Q: The target is 5-formyltetrahydrofolate cyclo-ligase from Comamonadaceae, with this sequence: MPEAKTALRAAQVARRDGLTPQARAASAAAIAARVRSLPAWQRARGVLSYMAFGSELDLDELHRELLKQGRLLVAPRVPAQGRALELRQVADLTQDLGPSRWGIPEPQPERCPLVDPAQIDLVLVPGVAFDRWGNRLGYGAGFYDRLFQRLPPSALRVACLHDALLVDRVPAEPHDVPVDLLLTESMALVCQR

The starting design is a 63-residue minibinder: SKYKKLLEELPEEDRKKVLKMIEALKKGDAIEFVKLFIASIGPDDDELAEKIFDILKEFLDEQ

What does the site look like?

A: Target loops present the aromatic residues Phe53, Trp102 and Tyr139, along with charged Arg83 and Arg101, while a helix supplies Arg9, Val13 and Asp17. The binder meets them mainly through helices 3 and 4. None of these binders has been made or assayed; structures and outcomes alike are computed.

Q: Call the best design so far the parent, and build each candidate on it. Does the binder edit p.Ala49Val improve affinity?

A: Yes, predicted affinity improves, making this the parent. In helix 4, Ala49 touches target Ala141, whereas valine meets target Arg83. Binder Phe53 shifts from target Val78 to Ala141, and binder Lys57 gains contacts with target Pro79 and Ala80, so the extra bulk may seat the helix better.

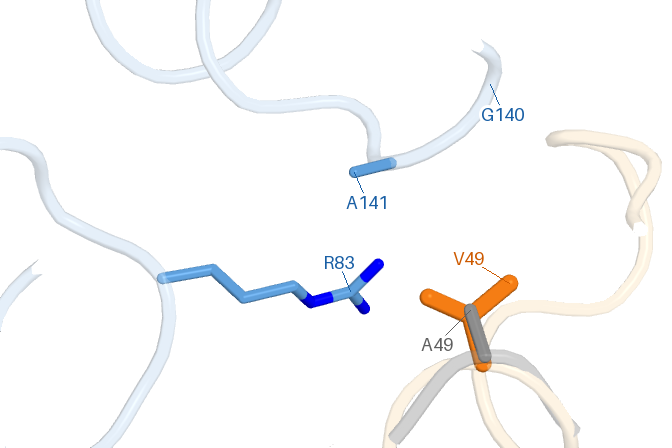
p.Ala49Val beside target Arg83 and Ala141, with the old side chain gray, the new one orange and target residues blue. In every panel, a dashed line is a polar contact in that particular model; only those that persist from model to model count as bonds in the text.

Q: What is the expected outcome of p.Glu50Asp?

A: Likely improved over the parent, so it carries forward. Both acids form a salt bridge from helix 4 to target Arg83. The shorter aspartate may hold it with less flexibility, but the contacts alone don't explain the gain.

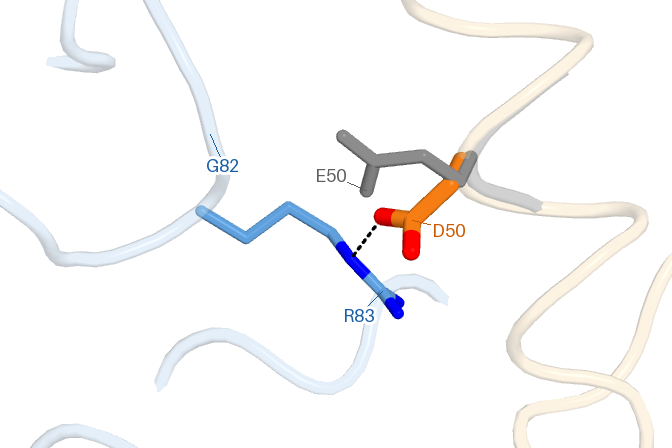
p.Glu50Asp beside target Gly82 and Arg83.

Q: How would you rate p.Phe37Tyr + p.Ala39Leu?

A: Harmful, the prediction says, so the parent stays. In helix 3, Phe37 lies against target Tyr139, Gly140 and Ala141; tyrosine loses Tyr139. Position 39 only grazes the target either way. The added hydroxyl may fit poorly, though neither edit is isolated.

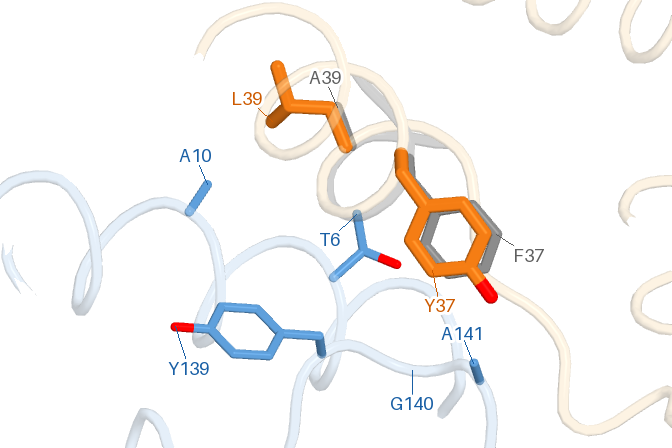
p.Phe37Tyr + p.Ala39Leu with target Thr6, Ala10 and Tyr139 to Ala141.

Q: Does p.Lys35Arg + p.Phe37Asn improve affinity?

A: No, predicted affinity drops. Arginine preserves lysine's salt bridge to target Asp17, but Asn37 merely brushes target Tyr139. Losing the ring's packing plausibly outweighs new backbone hydrogen bonds elsewhere.

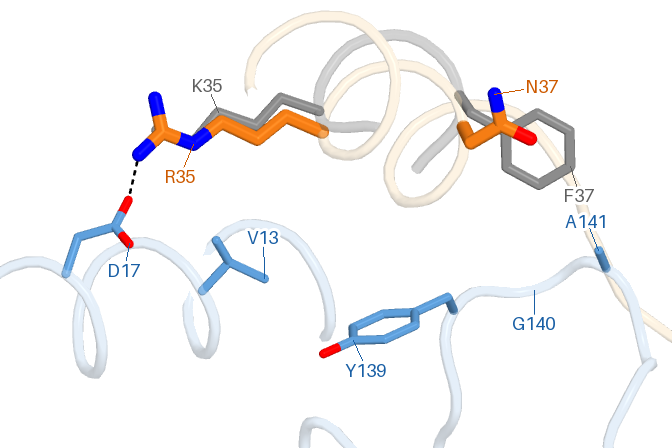
p.Lys35Arg + p.Phe37Asn with target Asp17 and Tyr139 to Ala141.

Q: What should I expect from p.Leu60Asn?

A: Binding is predicted to be impaired. Leu60, in helix 4, rests against target Arg101 and Trp102, while asparagine retains only Arg101. A polar amide probably covers the tryptophan ring poorly. Binder Asp44 and Lys57 also lose contacts.

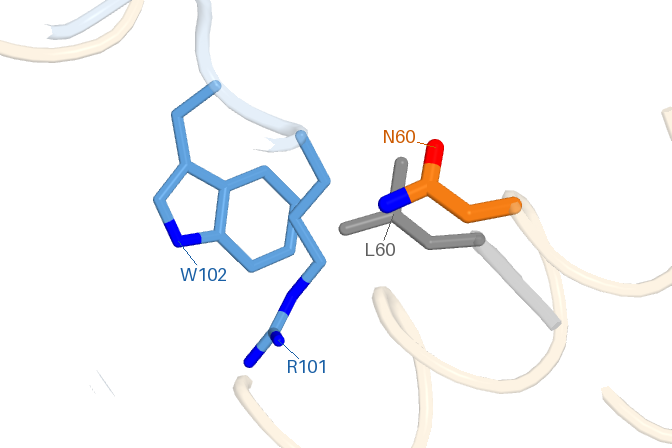
p.Leu60Asn beside target Arg101 and Trp102.

Q: How does p.Phe33Gln + p.Phe37Tyr rate?

A: Very harmful in the prediction. The parent's helix 3 sets Phe33 against target Trp102 and Phe37 against the target's Tyr139 loop. This candidate cannot be placed reliably, so its contacts are unknown. It fares worse than the earlier Tyr37 candidate, suggesting that Phe33's ring matters too.

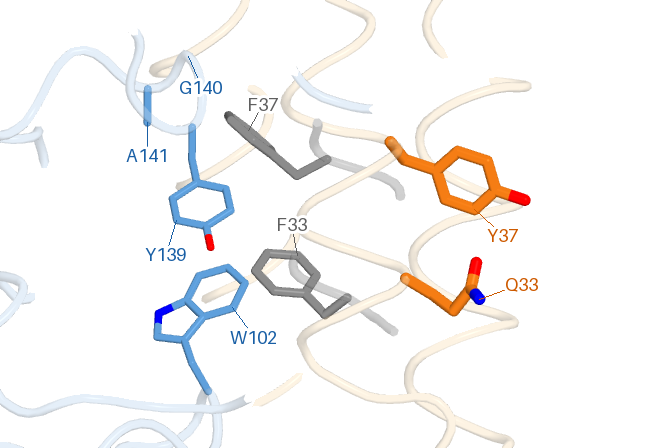
p.Phe33Gln + p.Phe37Tyr with target Trp102 and Tyr139 to Ala141.

Q: Is affinity better with p.Gly42Pro?

A: No, computed affinity is steady, and the parent stays. This loop glycine only skims target Arg9 and Gly140, and proline makes no lasting contact, so little seems to be at stake.

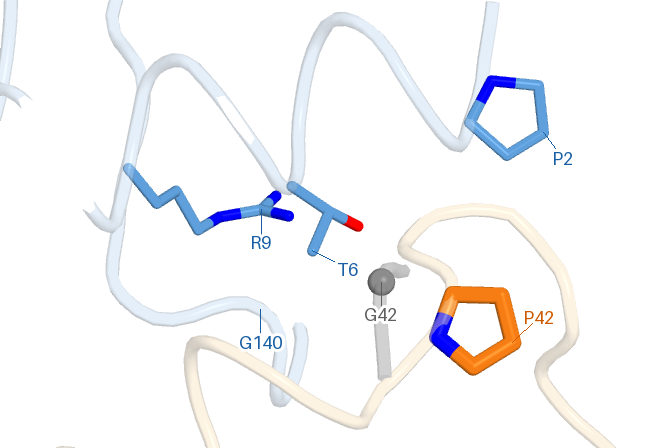
p.Gly42Pro near target Thr6, Arg9 and Gly140.

Q: What is the outlook for p.Ile38Met + p.Lys57Phe?

A: Binding is expected to improve, and this becomes the parent. In helix 3, Met38 keeps isoleucine's contacts with target Arg9 and Tyr139 and adds Val13. In helix 4, Phe57 gives up lysine's hydrogen bonds to the target backbone but nestles against target Val78, Ala80, Gln81, Gly82 and Trp102. Broader packing at either position could explain the gain.

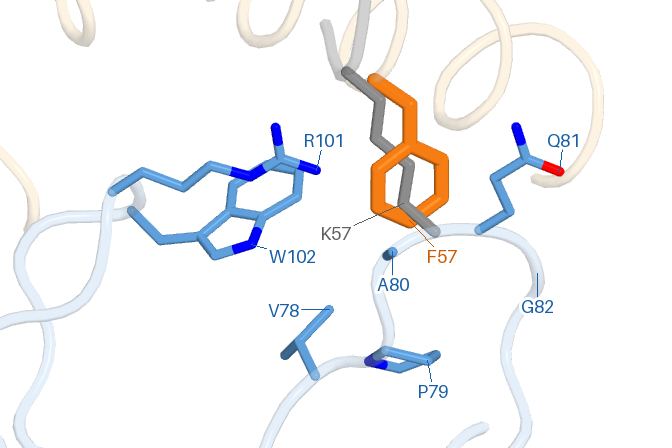
p.Lys57Phe with target Val78 to Gly82 and Trp102.

Q: How would you rate p.Ala30Pro + p.Pro43Gly?

A: Beneficial, by prediction, and both carry forward. Ala30 touches target Phe53 and Gly103; proline touches Gly103 and Ile104. Loop position 43 has no stable contact either way, but neighbouring binder Asp44 regains a salt bridge to target Lys5 that the previous step removes. Proline may steady helix 3, or glycine may free the loop.

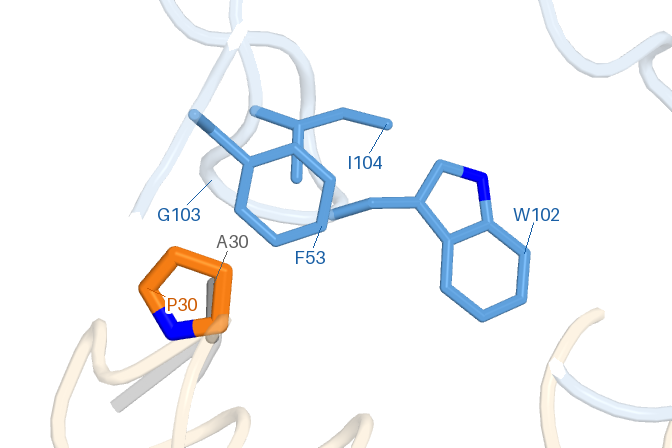
p.Ala30Pro with target Phe53, Gly103 and Ile104.

Q: Does p.Leu25Ile + p.Phe57Asp raise affinity?

A: No, predicted affinity drops sharply. Asp57 trades the ring's broad packing for a salt bridge to target Arg101. In helix 2, Ile25 scarcely reaches target Trp102, which leucine rests against, and binder Leu56 and Leu60 lose that tryptophan too. The charge pair apparently cannot replace this nonpolar cover.

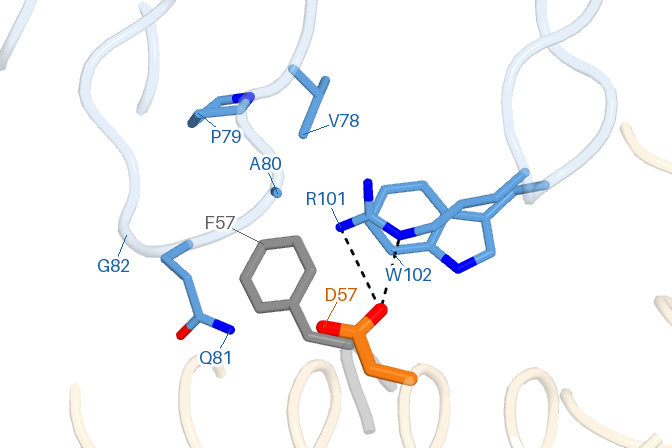
p.Phe57Asp with target Val78 to Gly82, Arg101 and Trp102.

Q: What is expected of p.Pro30Phe + p.Gly42Tyr?

A: Likely impaired relative to the parent. Phe30 keeps target Ile104 and exchanges Gly103 for the target's Phe53 and Trp102. Tyr42 reaches target Pro2, but the backbone hydrogen bonds from binder Ile41 and Gly42 to target Arg9, present in this parent, disappear. Either ring may be too bulky.

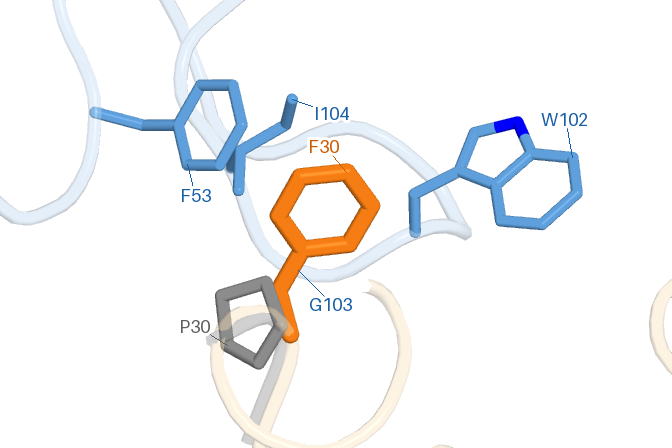
p.Pro30Phe with target Phe53 and Trp102 to Ile104.

Q: What is your rating of p.Val34Leu?

A: Neutral, as modelled, so it isn't kept. Either side chain reaches from helix 3 to target Phe53 and Tyr139, suggesting room for a slightly larger aliphatic group, although binder Ile41 loses its hydrogen bond to target Arg9.

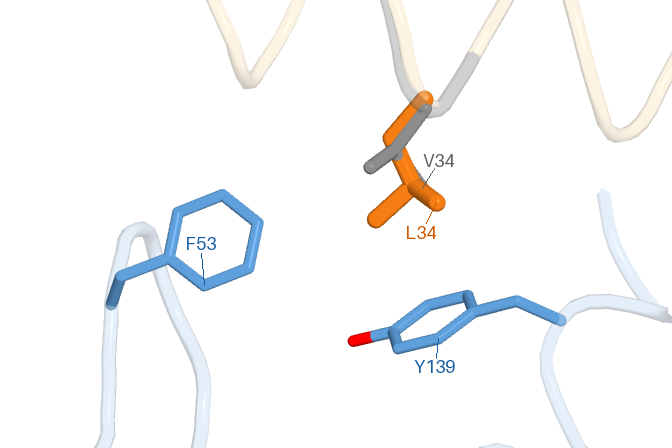
p.Val34Leu beside target Phe53 and Tyr139.

Q: Does p.Leu25Gly + p.Phe37Thr improve affinity?

A: No, computed affinity falls steeply. The edits remove the leucine against target Trp102 and the ring against the target's Tyr139 loop, and glycine may also loosen helix 2. No trustworthy placement emerges, so the cause remains uncertain.

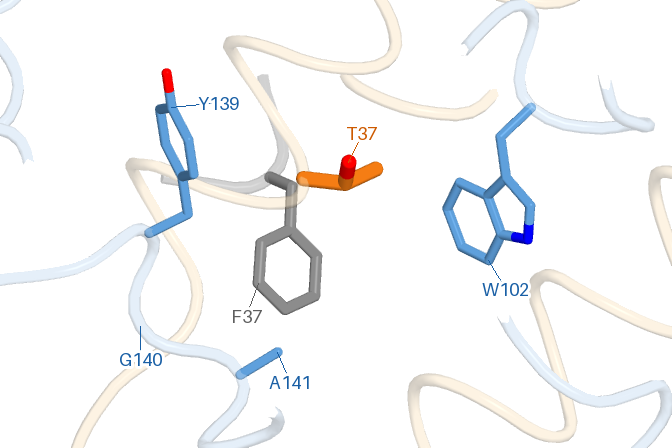
p.Phe37Thr with target Trp102 and Tyr139 to Ala141.

Q: How should p.Asp44Gln + p.Phe57Asn compare with the parent?

A: Expect impaired binding. Gln44 escapes the like charge of target Glu173 but forfeits the salt bridge to target Lys5. Asn57 hydrogen-bonds to target Arg101 and still touches Trp102, yet leaves the target's Val78 to Gly82 stretch. Either loss could contribute.

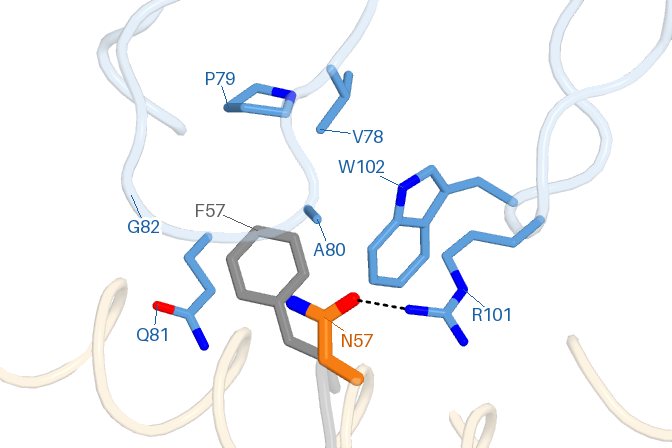
p.Phe57Asn with target Val78 to Gly82, Arg101 and Trp102.

Q: How does p.Asp46Glu rate?

A: Neutral in the prediction, so the parent stays. Both acids bridge from helix 4 to target Arg83 and Arg146, suggesting that charge matters more than length here.

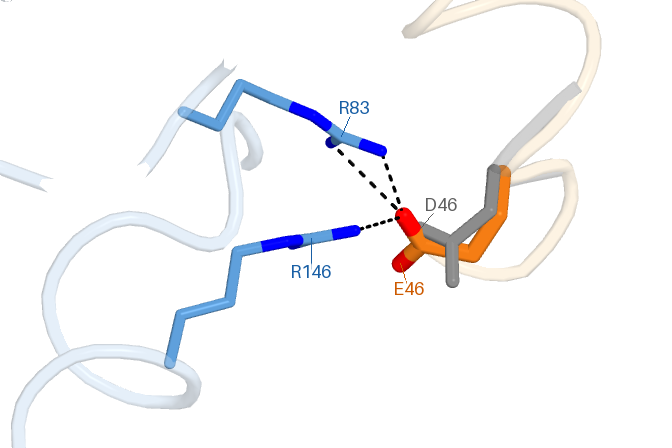
p.Asp46Glu beside target Arg83 and Arg146.

Q: Is affinity better with p.Phe37Ser + p.Met38Phe?

A: No, predicted affinity is far lower. Phe38 retains methionine's target partners, Arg9, Val13 and Tyr139, while little Ser37 makes no lasting contact. The missing ring against the target's Tyr139 loop seems the likelier cause.

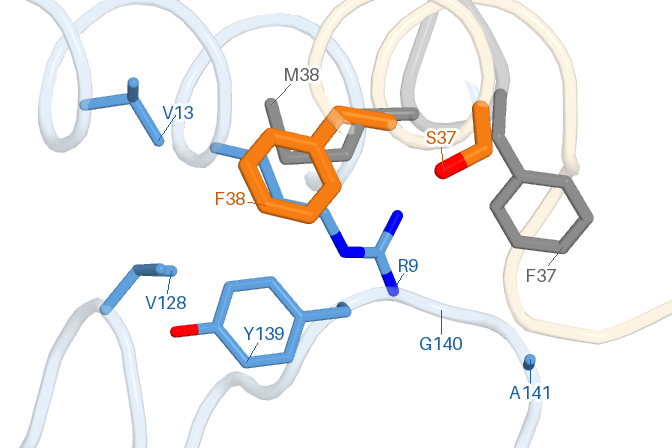
p.Phe37Ser + p.Met38Phe with target Arg9, Val13 and Tyr139 to Ala141.

Q: What is the expected outcome of p.Pro30Glu + p.Phe37Trp?

A: Likely much impaired relative to the parent. Glu30 keeps target Gly103 but swaps Ile104 for target Phe53. Trp37 touches target Gly140 and Ala141 and hydrogen-bonds to Gly140's backbone, yet loses Tyr139, as tyrosine does. The larger ring may fit badly, though glutamate could share the blame.

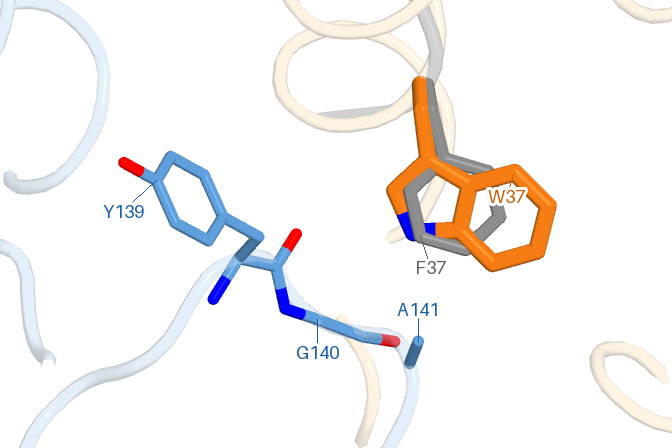
p.Phe37Trp beside target Tyr139, Gly140 and Ala141.

Q: Which design comes out best overall?

A: The one carrying p.Ala30Pro + p.Ile38Met + p.Pro43Gly + p.Ala49Val + p.Glu50Asp + p.Lys57Phe. Its interface is confidently modelled, and it is predicted to bind far better than the start: SKYKKLLEELPEEDRKKVLKMIEALKKGDPIEFVKLFMASIGGDDDELVDKIFDILFEFLDEQ

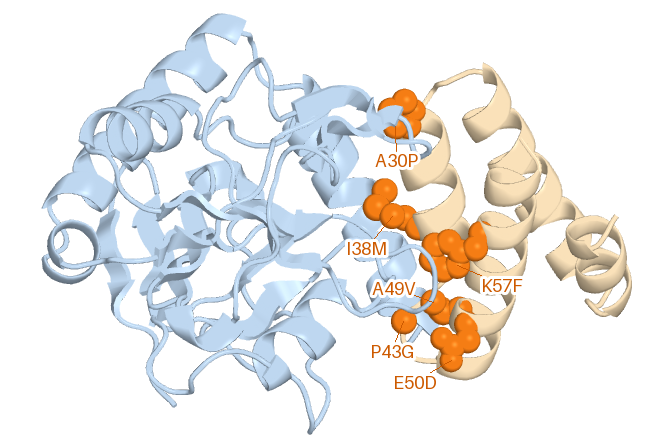
The final complex, with the target pale blue, the binder pale orange and side chains that differ from the start as orange spheres.

Q: What does this target want from a binder?

A: The predictions favor nonpolar cover for target Trp102, supplied by binder Leu25, Phe33, Phe53, Leu56, Phe57 and Leu60, with Phe57 also lining the target's Val78 loop. They favor Phe37 against the target's Tyr139 loop, supported by valine or leucine at 34, and Val49 against target Arg83 and Ala141. Met38, Phe57, Pro30 and Gly43 are favored as members of pairs.

Around that core, they favor binder acids facing the target's arginines, with either length at 46 and aspartate at 50, and a binder loop whose backbone can reach target Arg9. They weigh against small polar residues at 57 or 60, glutamine at 33, and bulky rings at 30 and 42 together. Every candidate replacing Phe37 fares worse, even with another aromatic, so although each carries a second edit, the predictions favor keeping phenylalanine there.